Shaping a minibinder for a YlbF family regulator

The target is a YlbF family regulator from Oscillospiraceae, possibly one domain of it: MEIIELTRELGRTIQEDPRYKTLRETSAACDKDEELQKMIGDFNLTRMNLSNMMNDPDQDQKKMQELNEQLTSVYEKVMQNEHMAAYNNANQELDLLLKRIKAILDQCAAGANPDTADYEENCTHNCSTCGGCH

The starting binder has 70 residues: QKKKKSKFARQLEEIYLGLLEILKELVKLMRKDLKKKGYSEEEIEEEVAKVIEENADIFKDFRRMLKYHQ

This is the structural model for those sequences.
Amino acid sequence: MEIIELTRELGRTIQEDPRYKTLRETSAACDKDEELQKMIGDFNLTRMNLSNMMNDPDQDQKKMQELNEQLTSVYEKVMQNEHMAAYNNANQELDLLLKRIKAILDQCAAGANPDTADYEENCTHNCSTCGGCH
Amino acid sequence: QKKKKSKFARQLEEIYLGLLEILKELVKLMRKDLKKKGYSEEEIEEEVAKVIEENADIFKDFRRMLKYHQ
Repeated sequence: MEIIELTRELGRTIQEDPRYKTLRETSAACDKDEELQKMIGDFNLTRMNLSNMMNDPDQDQKKMQELNEQLTSVYEKVMQNEHMAAYNNANQELDLLLKRIKAILDQCAAGANPDTADYEENCTHNCSTCGGCH
Repeated sequence: QKKKKSKFARQLEEIYLGLLEILKELVKLMRKDLKKKGYSEEEIEEEVAKVIEENADIFKDFRRMLKYHQ
């Protein structure tokens, strides 16, 4: 089988995978979630108002405090939304799958045995247990 | 057939770009404040690096979420 045809078959298989399907479903749920959309809109509006504040020394300290509060709170507020949390989880699962695929391909291109090449979290360093590192 | 990104995909991108702008502005104000207080350039960079590192996981998560958005 020609390499490009095999790669196209892999692409079709990825799109049939439960991880991909869950990502699509959770993305669609987020797209319809008006509470999430309002939360994101409020964040963007607050950010735009902060960027319009004048460079006044008395305003600098207030602006720094509000900027720090936005950095520390936005992830938590967004992830309190169940659709967003589900999207994040699905995204992580698909990302892990694709990292594994990429690692196998990279290791094979570097001379690893295709039957044993696989993703290991420590494999990006000198790892005696990583087959592709040898 | 390329279409516009979904509304959710655009909103995710807006959050990420917004967070980058927030961090950039925070760091700018921190440098100004610390310089006014007499910190050396090395001391200023150490404080800036701490703030960047403290927030790195949030940016990493949003970058990942942008990779495969529909």

The site is largely helical. The binder's first helix runs from target Asp31 past Phe43 to Met64, while its second helix and tail meet target Tyr75, Tyr87 and Asp95. All structures and binding effects here are computed, not measured. Replacements are always in the binder, and each mutant is built on and compared with the current lead, initially the starting design.

1. Does Ile15→Tyr/Leu26→Trp/Arg64→His make the binder bind better? No, predicted binding is far worse. Tyr15 reaches further, to target Val74 and Tyr75, and Trp26 trades target Leu67 for Gln65. The shorter His64 loses arginine's side-chain hydrogen bonds to target Asn88 and Asn91, one plausible cost.

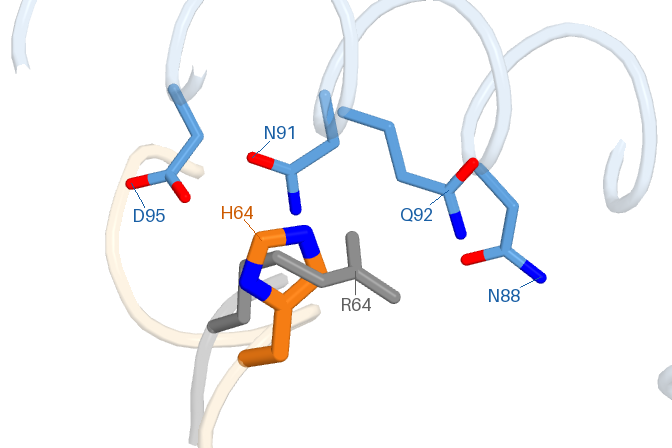
Arg64→His beside target Asn88, Asn91, Gln92 and Asp95, with the old side chain gray, the new one orange and target residues blue. Throughout, dashed lines are the polar contacts of just the one model drawn; a bond that most other predictions lack is treated as absent in the text.

2. Would you expect Phe8→Met/Leu29→Ile/Tyr68→Phe to help engage the target? No, it is predicted to hinder engagement. Met8 loses touch with target Leu36, and Ile29 adds target Asp60. Phe68 gains neighbors but lacks the hydroxyl that bonded to target Asp95.

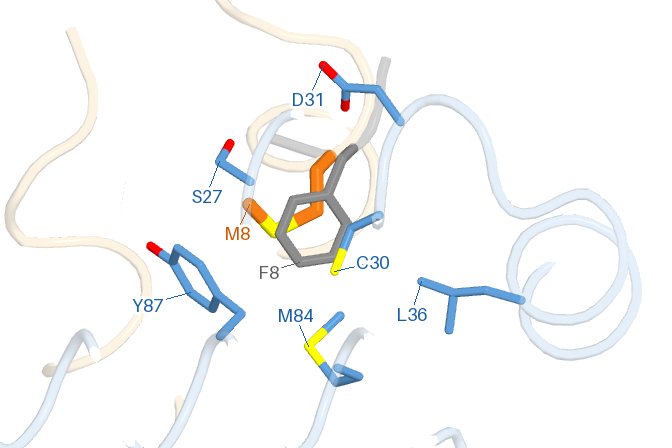
Phe8→Met among target Ser27, Cys30, Met84 and Tyr87.

3. Would Phe8→Leu/Ile15→Met/Leu29→Val tighten or loosen the grip? Tighten it, by prediction, and this mutant becomes the current lead. Leu8 keeps phenylalanine's contacts with target Ser27, Cys30, Met84 and Tyr87. Flexible Met15 leaves target Ile40 for Tyr75 and Val78 while holding Phe43, and Val29 shifts toward target Gln59 and Asp60. The credit cannot be divided among them.

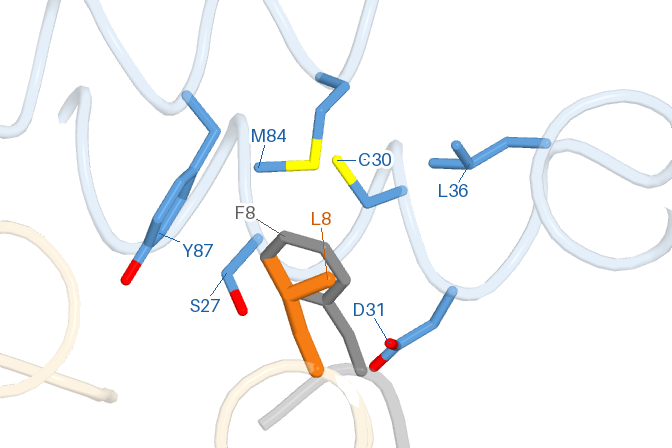
Phe8→Leu among target Ser27, Cys30, Met84 and Tyr87.

4. Does Leu8→Ile/Leu34→Val improve binding? No, modelled binding falls sharply. Ile8 keeps the same partners, and Leu34 only grazed target Gln61, so the local contacts explain little. Both new residues branch next to the backbone, which may strain the helix. Binder Arg64 also loses its bonds to target Asn91.

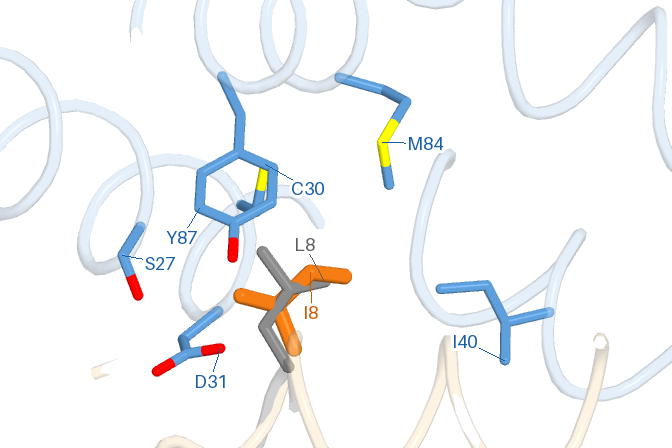
Leu8→Ile near target Cys30, Met84 and Tyr87.

5. Should Asp33→Asn/Met65→Phe help engagement? No, it is expected to hinder it. Asn33 still bonds to target Gln61. Phe65 stays against target Met79 and Tyr87, but the backbone hydrogen bonds to target Tyr87 and Asn91 disappear, perhaps because a rigid ring settles differently from methionine.

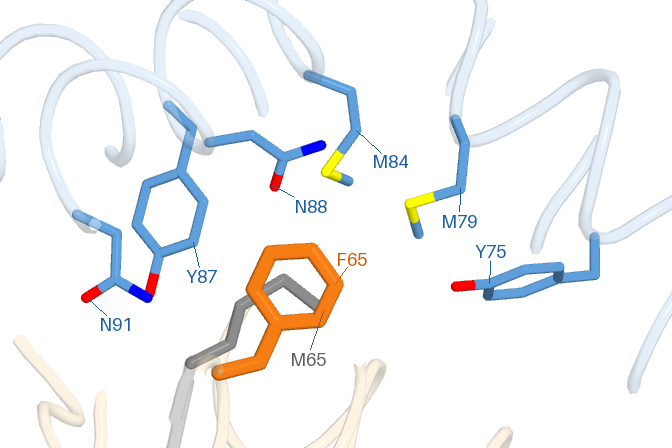
Met65→Phe near target Met79, Tyr87, Asn88 and Asn91.

6. Would Lys7→Gln/Leu17→Arg/Asp33→Trp tighten or loosen the hold? Loosen it greatly, the model predicts. Gln7 preserves lysine's contacts, and Arg17 finds no steady partner. Trp33 gives up the hydrogen bond to target Gln61's backbone, and binder Met15 slips off target Tyr75 and Val78, suggesting a wider shift.

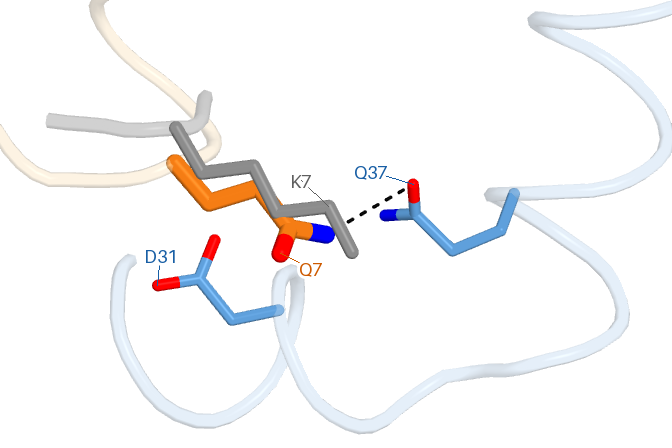
Lys7→Gln beside target Asp31 and Gln37.

7. Does Leu8→Tyr/Arg64→Gln make for better binding? No, it is predicted to bind worse. The larger Tyr8 leaves target Ser27 and Tyr87 for Leu36, Gln37 and Ile40, while binder Lys7 and Gln11 lose their bonds to target Gln37. Gln64 holds target Asn91 but no longer reaches Asn88.

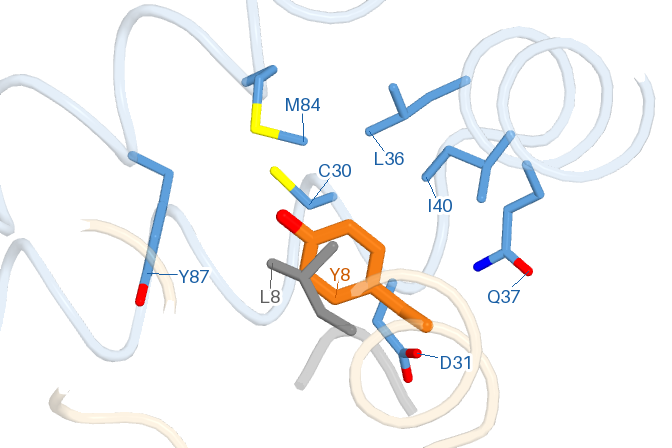
Leu8→Tyr among target Cys30, Leu36, Gln37, Ile40 and Tyr87.

8. Would you expect Glu14→Leu/Met65→Glu to help? No, computed engagement weakens. Leu14 loses a backbone hydrogen bond to target Arg47. Glu65 bonds to target Asn91 but abandons Met79 and Tyr87, a greasy patch that probably suits a charge poorly.

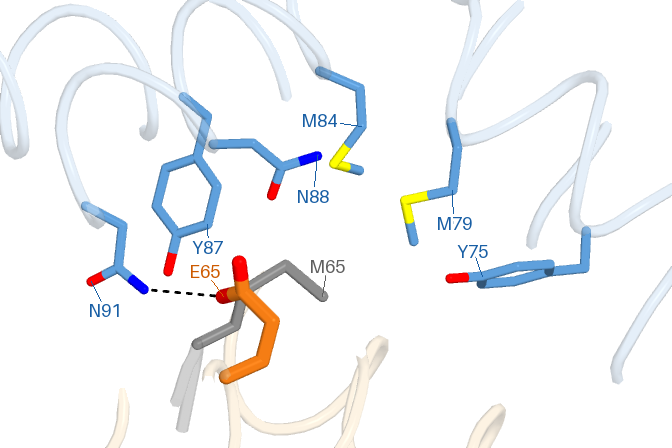
Met65→Glu near target Met79, Tyr87 and Asn91.

9. Would Gln11→Glu/Ile58→Ala tighten or loosen the grip? Loosen it, in the prediction. Glu11 keeps its bond to target Gln37 but puts negative charge near target Asp31. The small Ala58 touches target Tyr75 but not Thr72. Repulsion or thinner packing could be responsible.

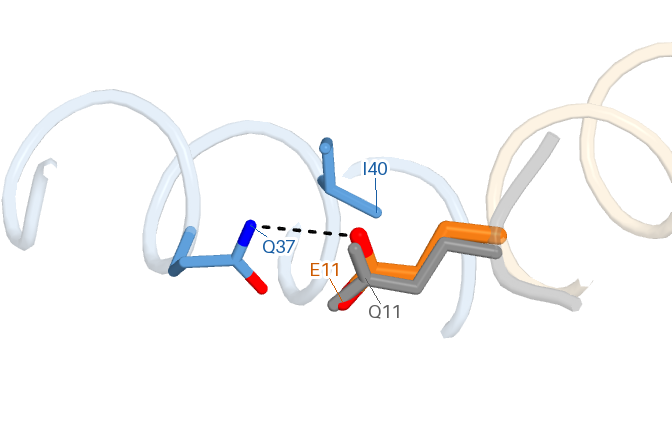
Gln11→Glu beside target Gln37 and Ile40.

10. Does Ile22→Val/Leu26→Arg improve binding? No, predicted binding stays about the same, and the current lead stands. Val22 loses target Leu50. Arg26 keeps leucine's partners, presumably through its long hydrocarbon stem, and adds a hydrogen bond to target Asn68. The effects may cancel.

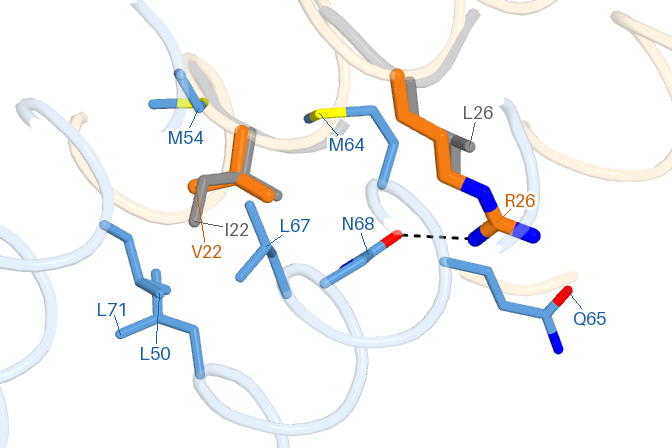
Ile22→Val/Leu26→Arg near target Leu50, Met54, Met64, Gln65 and Asn68.

11. Should Leu8→Val/Glu21→Tyr help the binder engage? No, the model expects it to hinder. Val8 retains leucine's partners with a smaller side chain. Tyr21 still touches target Met54, but being uncharged it cannot keep the salt bridge to target Arg47.

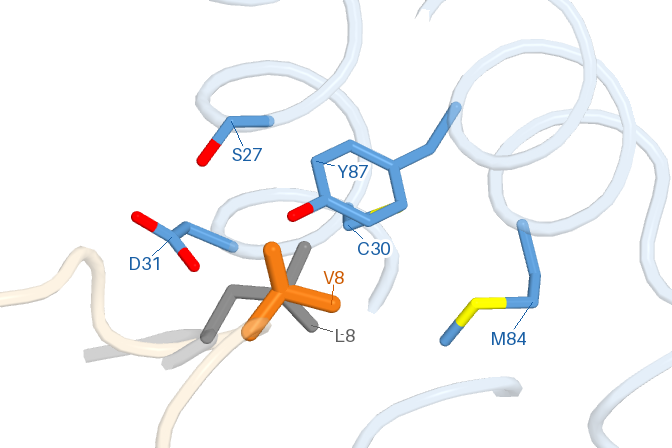
Leu8→Val among target Ser27, Cys30, Met84 and Tyr87.

12. Would Glu25→Gln/Phe62→Leu tighten or loosen the hold? Tighten it, as modelled, making this mutant the current lead. Gln25 still lies against target Met54 and Met64, and Leu62 against target Tyr75, so no new contact explains the gain. A neutral amide may sit more comfortably between methionines, or leucine may fit better.

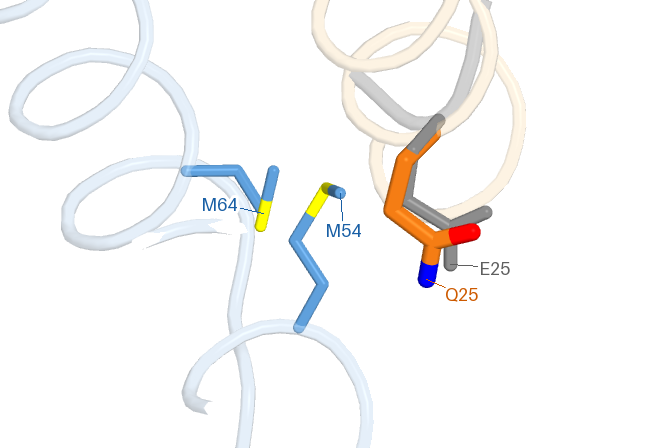
Glu25→Gln beside target Met54 and Met64.

13. Does Asp33→Asn/His69→Glu make the binder bind better? No, computed binding is about level, and the mutant is not kept. Asn33 still bonds to target Gln61. Glu69 gains a salt bridge to target Arg24 and a hydrogen bond to Tyr87, though such pairings in a loop may offer little over contact with water.

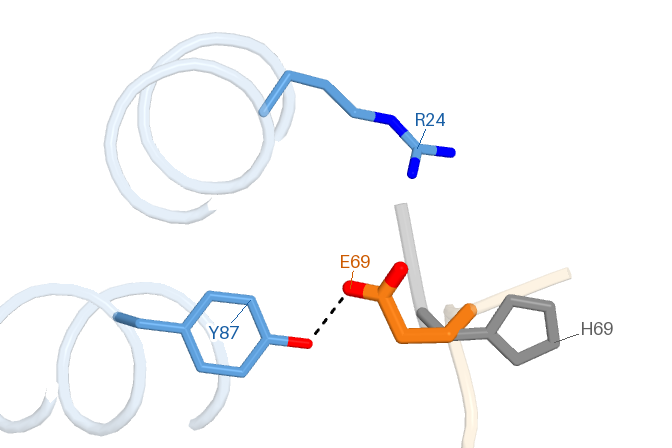
His69→Glu beside target Arg24 and Tyr87.

14. Would you expect Ile22→Thr/Asp33→Asn/Met65→Phe to help? No, it is predicted to hinder engagement. Polar Thr22 bonds to target Arg47 but leaves Met54 and Asn68, and Asn33 switches to target Gln59. Phe65 adds target Met84 and again lacks the backbone bonds, while binder Leu8 and Leu12 lose that methionine.

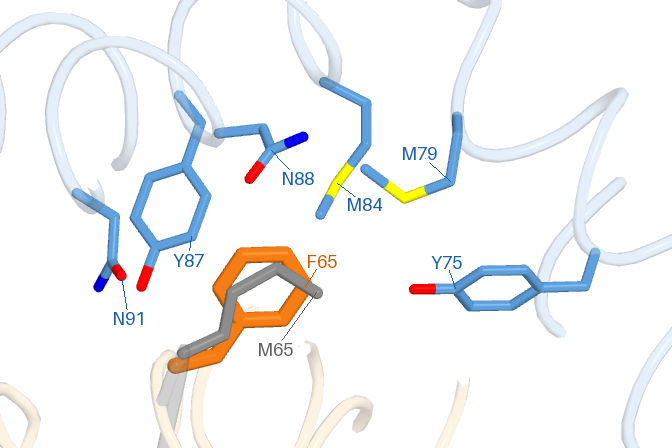
Met65→Phe near target Met79, Met84, Tyr87 and Asn91.

15. Would Asp33→Asn/Met65→Phe tighten or loosen the grip of the current lead? Loosen it, by prediction, as it did on the earlier lead. Asn33 only brushes target Gln61, and Phe65 gains target Met84 while losing the backbone bonds. Since Asn33 was tolerated alongside Glu69, suspicion falls on the ring.

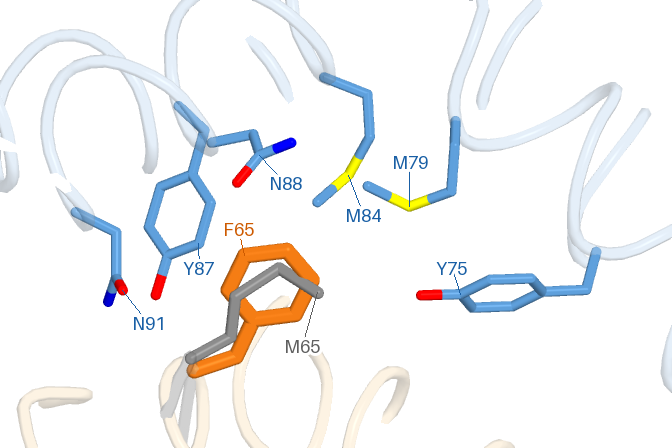
Met65→Phe among target Met84, Tyr87, Asn88 and Asn91.

16. Does Glu54→Met/Met65→Phe improve binding? No, predicted binding drops. Position 54 goes from no steady contact to skimming target Gln65 and Glu69. Phe65 again loses the backbone bonds to target Tyr87 and Asn91, this time with binder Asp33 intact, which strengthens the case against it.

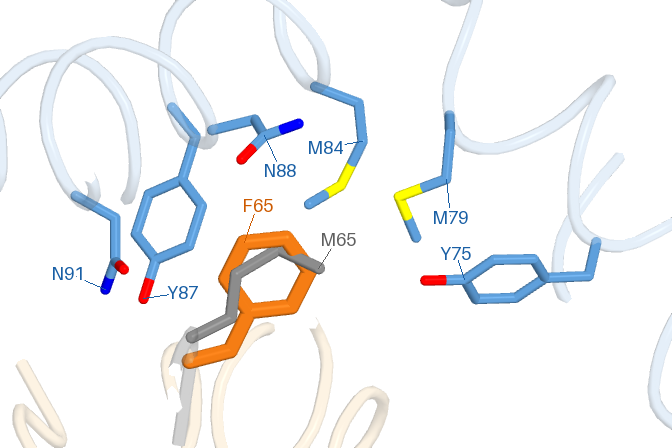
Met65→Phe beside target Met79, Tyr87 and Asn91.

17. Should Gln11→Ser/Glu14→Asp/Asp33→Glu help engagement? No, modelled engagement seems unaffected, and the current lead stays. Ser11 loses the bond to target Gln37, while Asp14 gains a backbone bond to target Arg47. Glu33 keeps its hold on target Gln61 but approaches the like-charged Asp60. Gains and losses may balance.

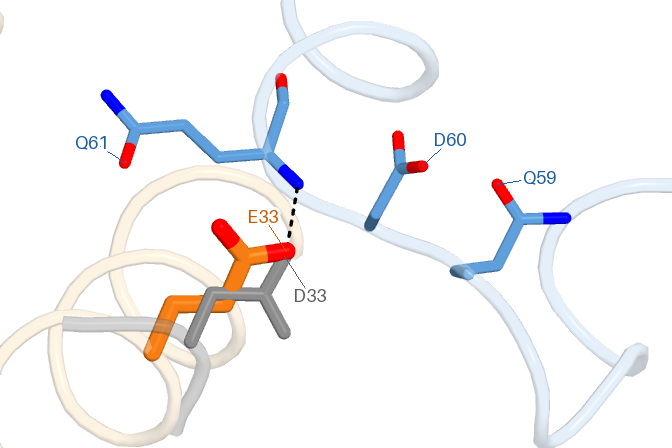
Asp33→Glu near target Gln59, Asp60 and Gln61.

18. Would Met65→Tyr/Tyr68→His tighten or loosen the hold? Loosen it greatly, the model predicts. Tyr65 retains only target Asn91, and the smaller, more polar His68 loses target Leu94, Leu98 and the hydrogen bond to Asp95. With binder Arg64 also shedding hydrogen bonds, this end of the interface largely comes apart.

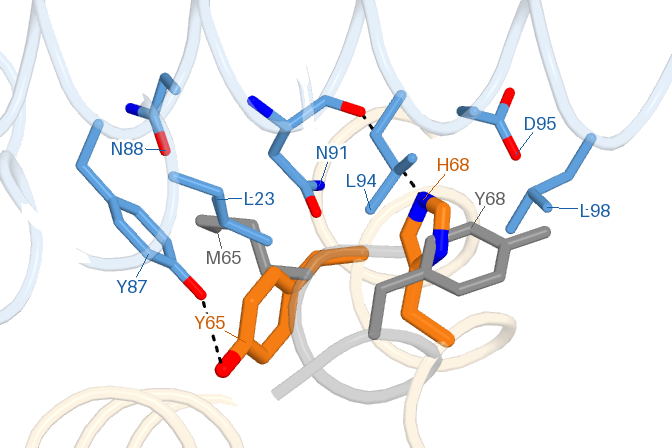
Met65→Tyr/Tyr68→His near target Tyr87, Asn91, Leu94, Asp95 and Leu98.

19. Does Ser6→Asn/Gln25→Glu/Leu26→Lys make for better binding? No, predicted binding is far worse. Asn6 gains a hydrogen bond to target Ser27, but Glu25 loses target Met64, and Lys26 leaves Met64 and Gln65. Arginine was tolerated at 26 in mutant 10, so lost packing seems a likelier cause than positive charge alone.

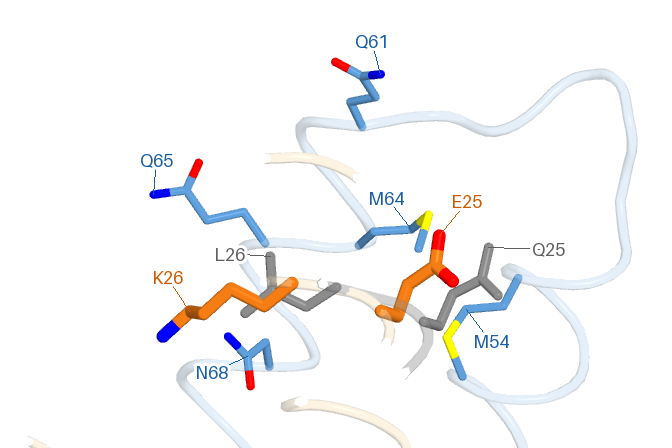
Gln25→Glu/Leu26→Lys near target Met54, Met64, Gln65 and Asn68.

The best design overall is mutant 12, which carries Phe8→Leu/Ile15→Met/Glu25→Gln/Leu29→Val/Phe62→Leu and has a confidently predicted interface: QKKKKSKLARQLEEMYLGLLEILKQLVKVMRKDLKKKGYSEEEIEEEVAKVIEENADIFKDLRRMLKYHQ

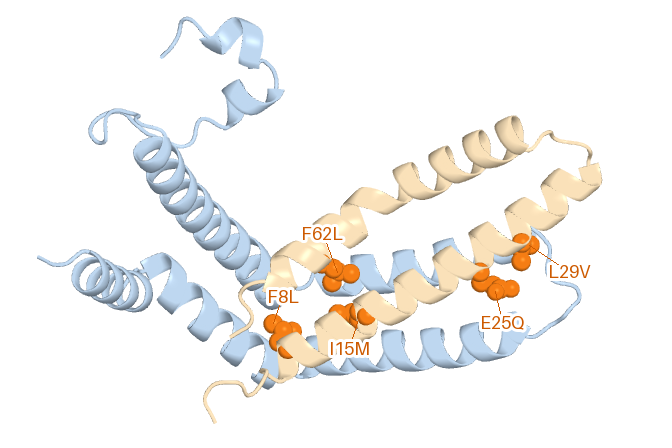
The final complex, with the target pale blue, the binder pale orange and side chains that differ from the start as orange spheres.

What does this target want from a binder? The predictions favor a mostly nonpolar stripe along the first helix: Leu8 against target Cys30, Met84 and Tyr87, Met15 and Leu19 against target Phe43, Ile22 against target Leu50 and Met54, and neutral Gln25, Leu26 and Val29 around target Met64. Binder Asp33 adds a hydrogen bond to target Gln61, though asparagine and glutamate can be tolerated there.

On the second helix and tail, they favor Ile58 and Leu62 against target Tyr75, a long Arg64 bonding to target Asn88 and Asn91, flexible Met65 beside target Met79 and Tyr87, and Tyr68, whose ring meets target Leu94 and Leu98 while its hydroxyl reaches Asp95.

Because replacements always came in groups, the cautions are inferences. The predictions disfavor rings or charge at binder position 65, isoleucine, valine or tyrosine in place of Leu8, and giving up Arg64 or Tyr68. They also suggest that a new polar bond seldom repays lost packing.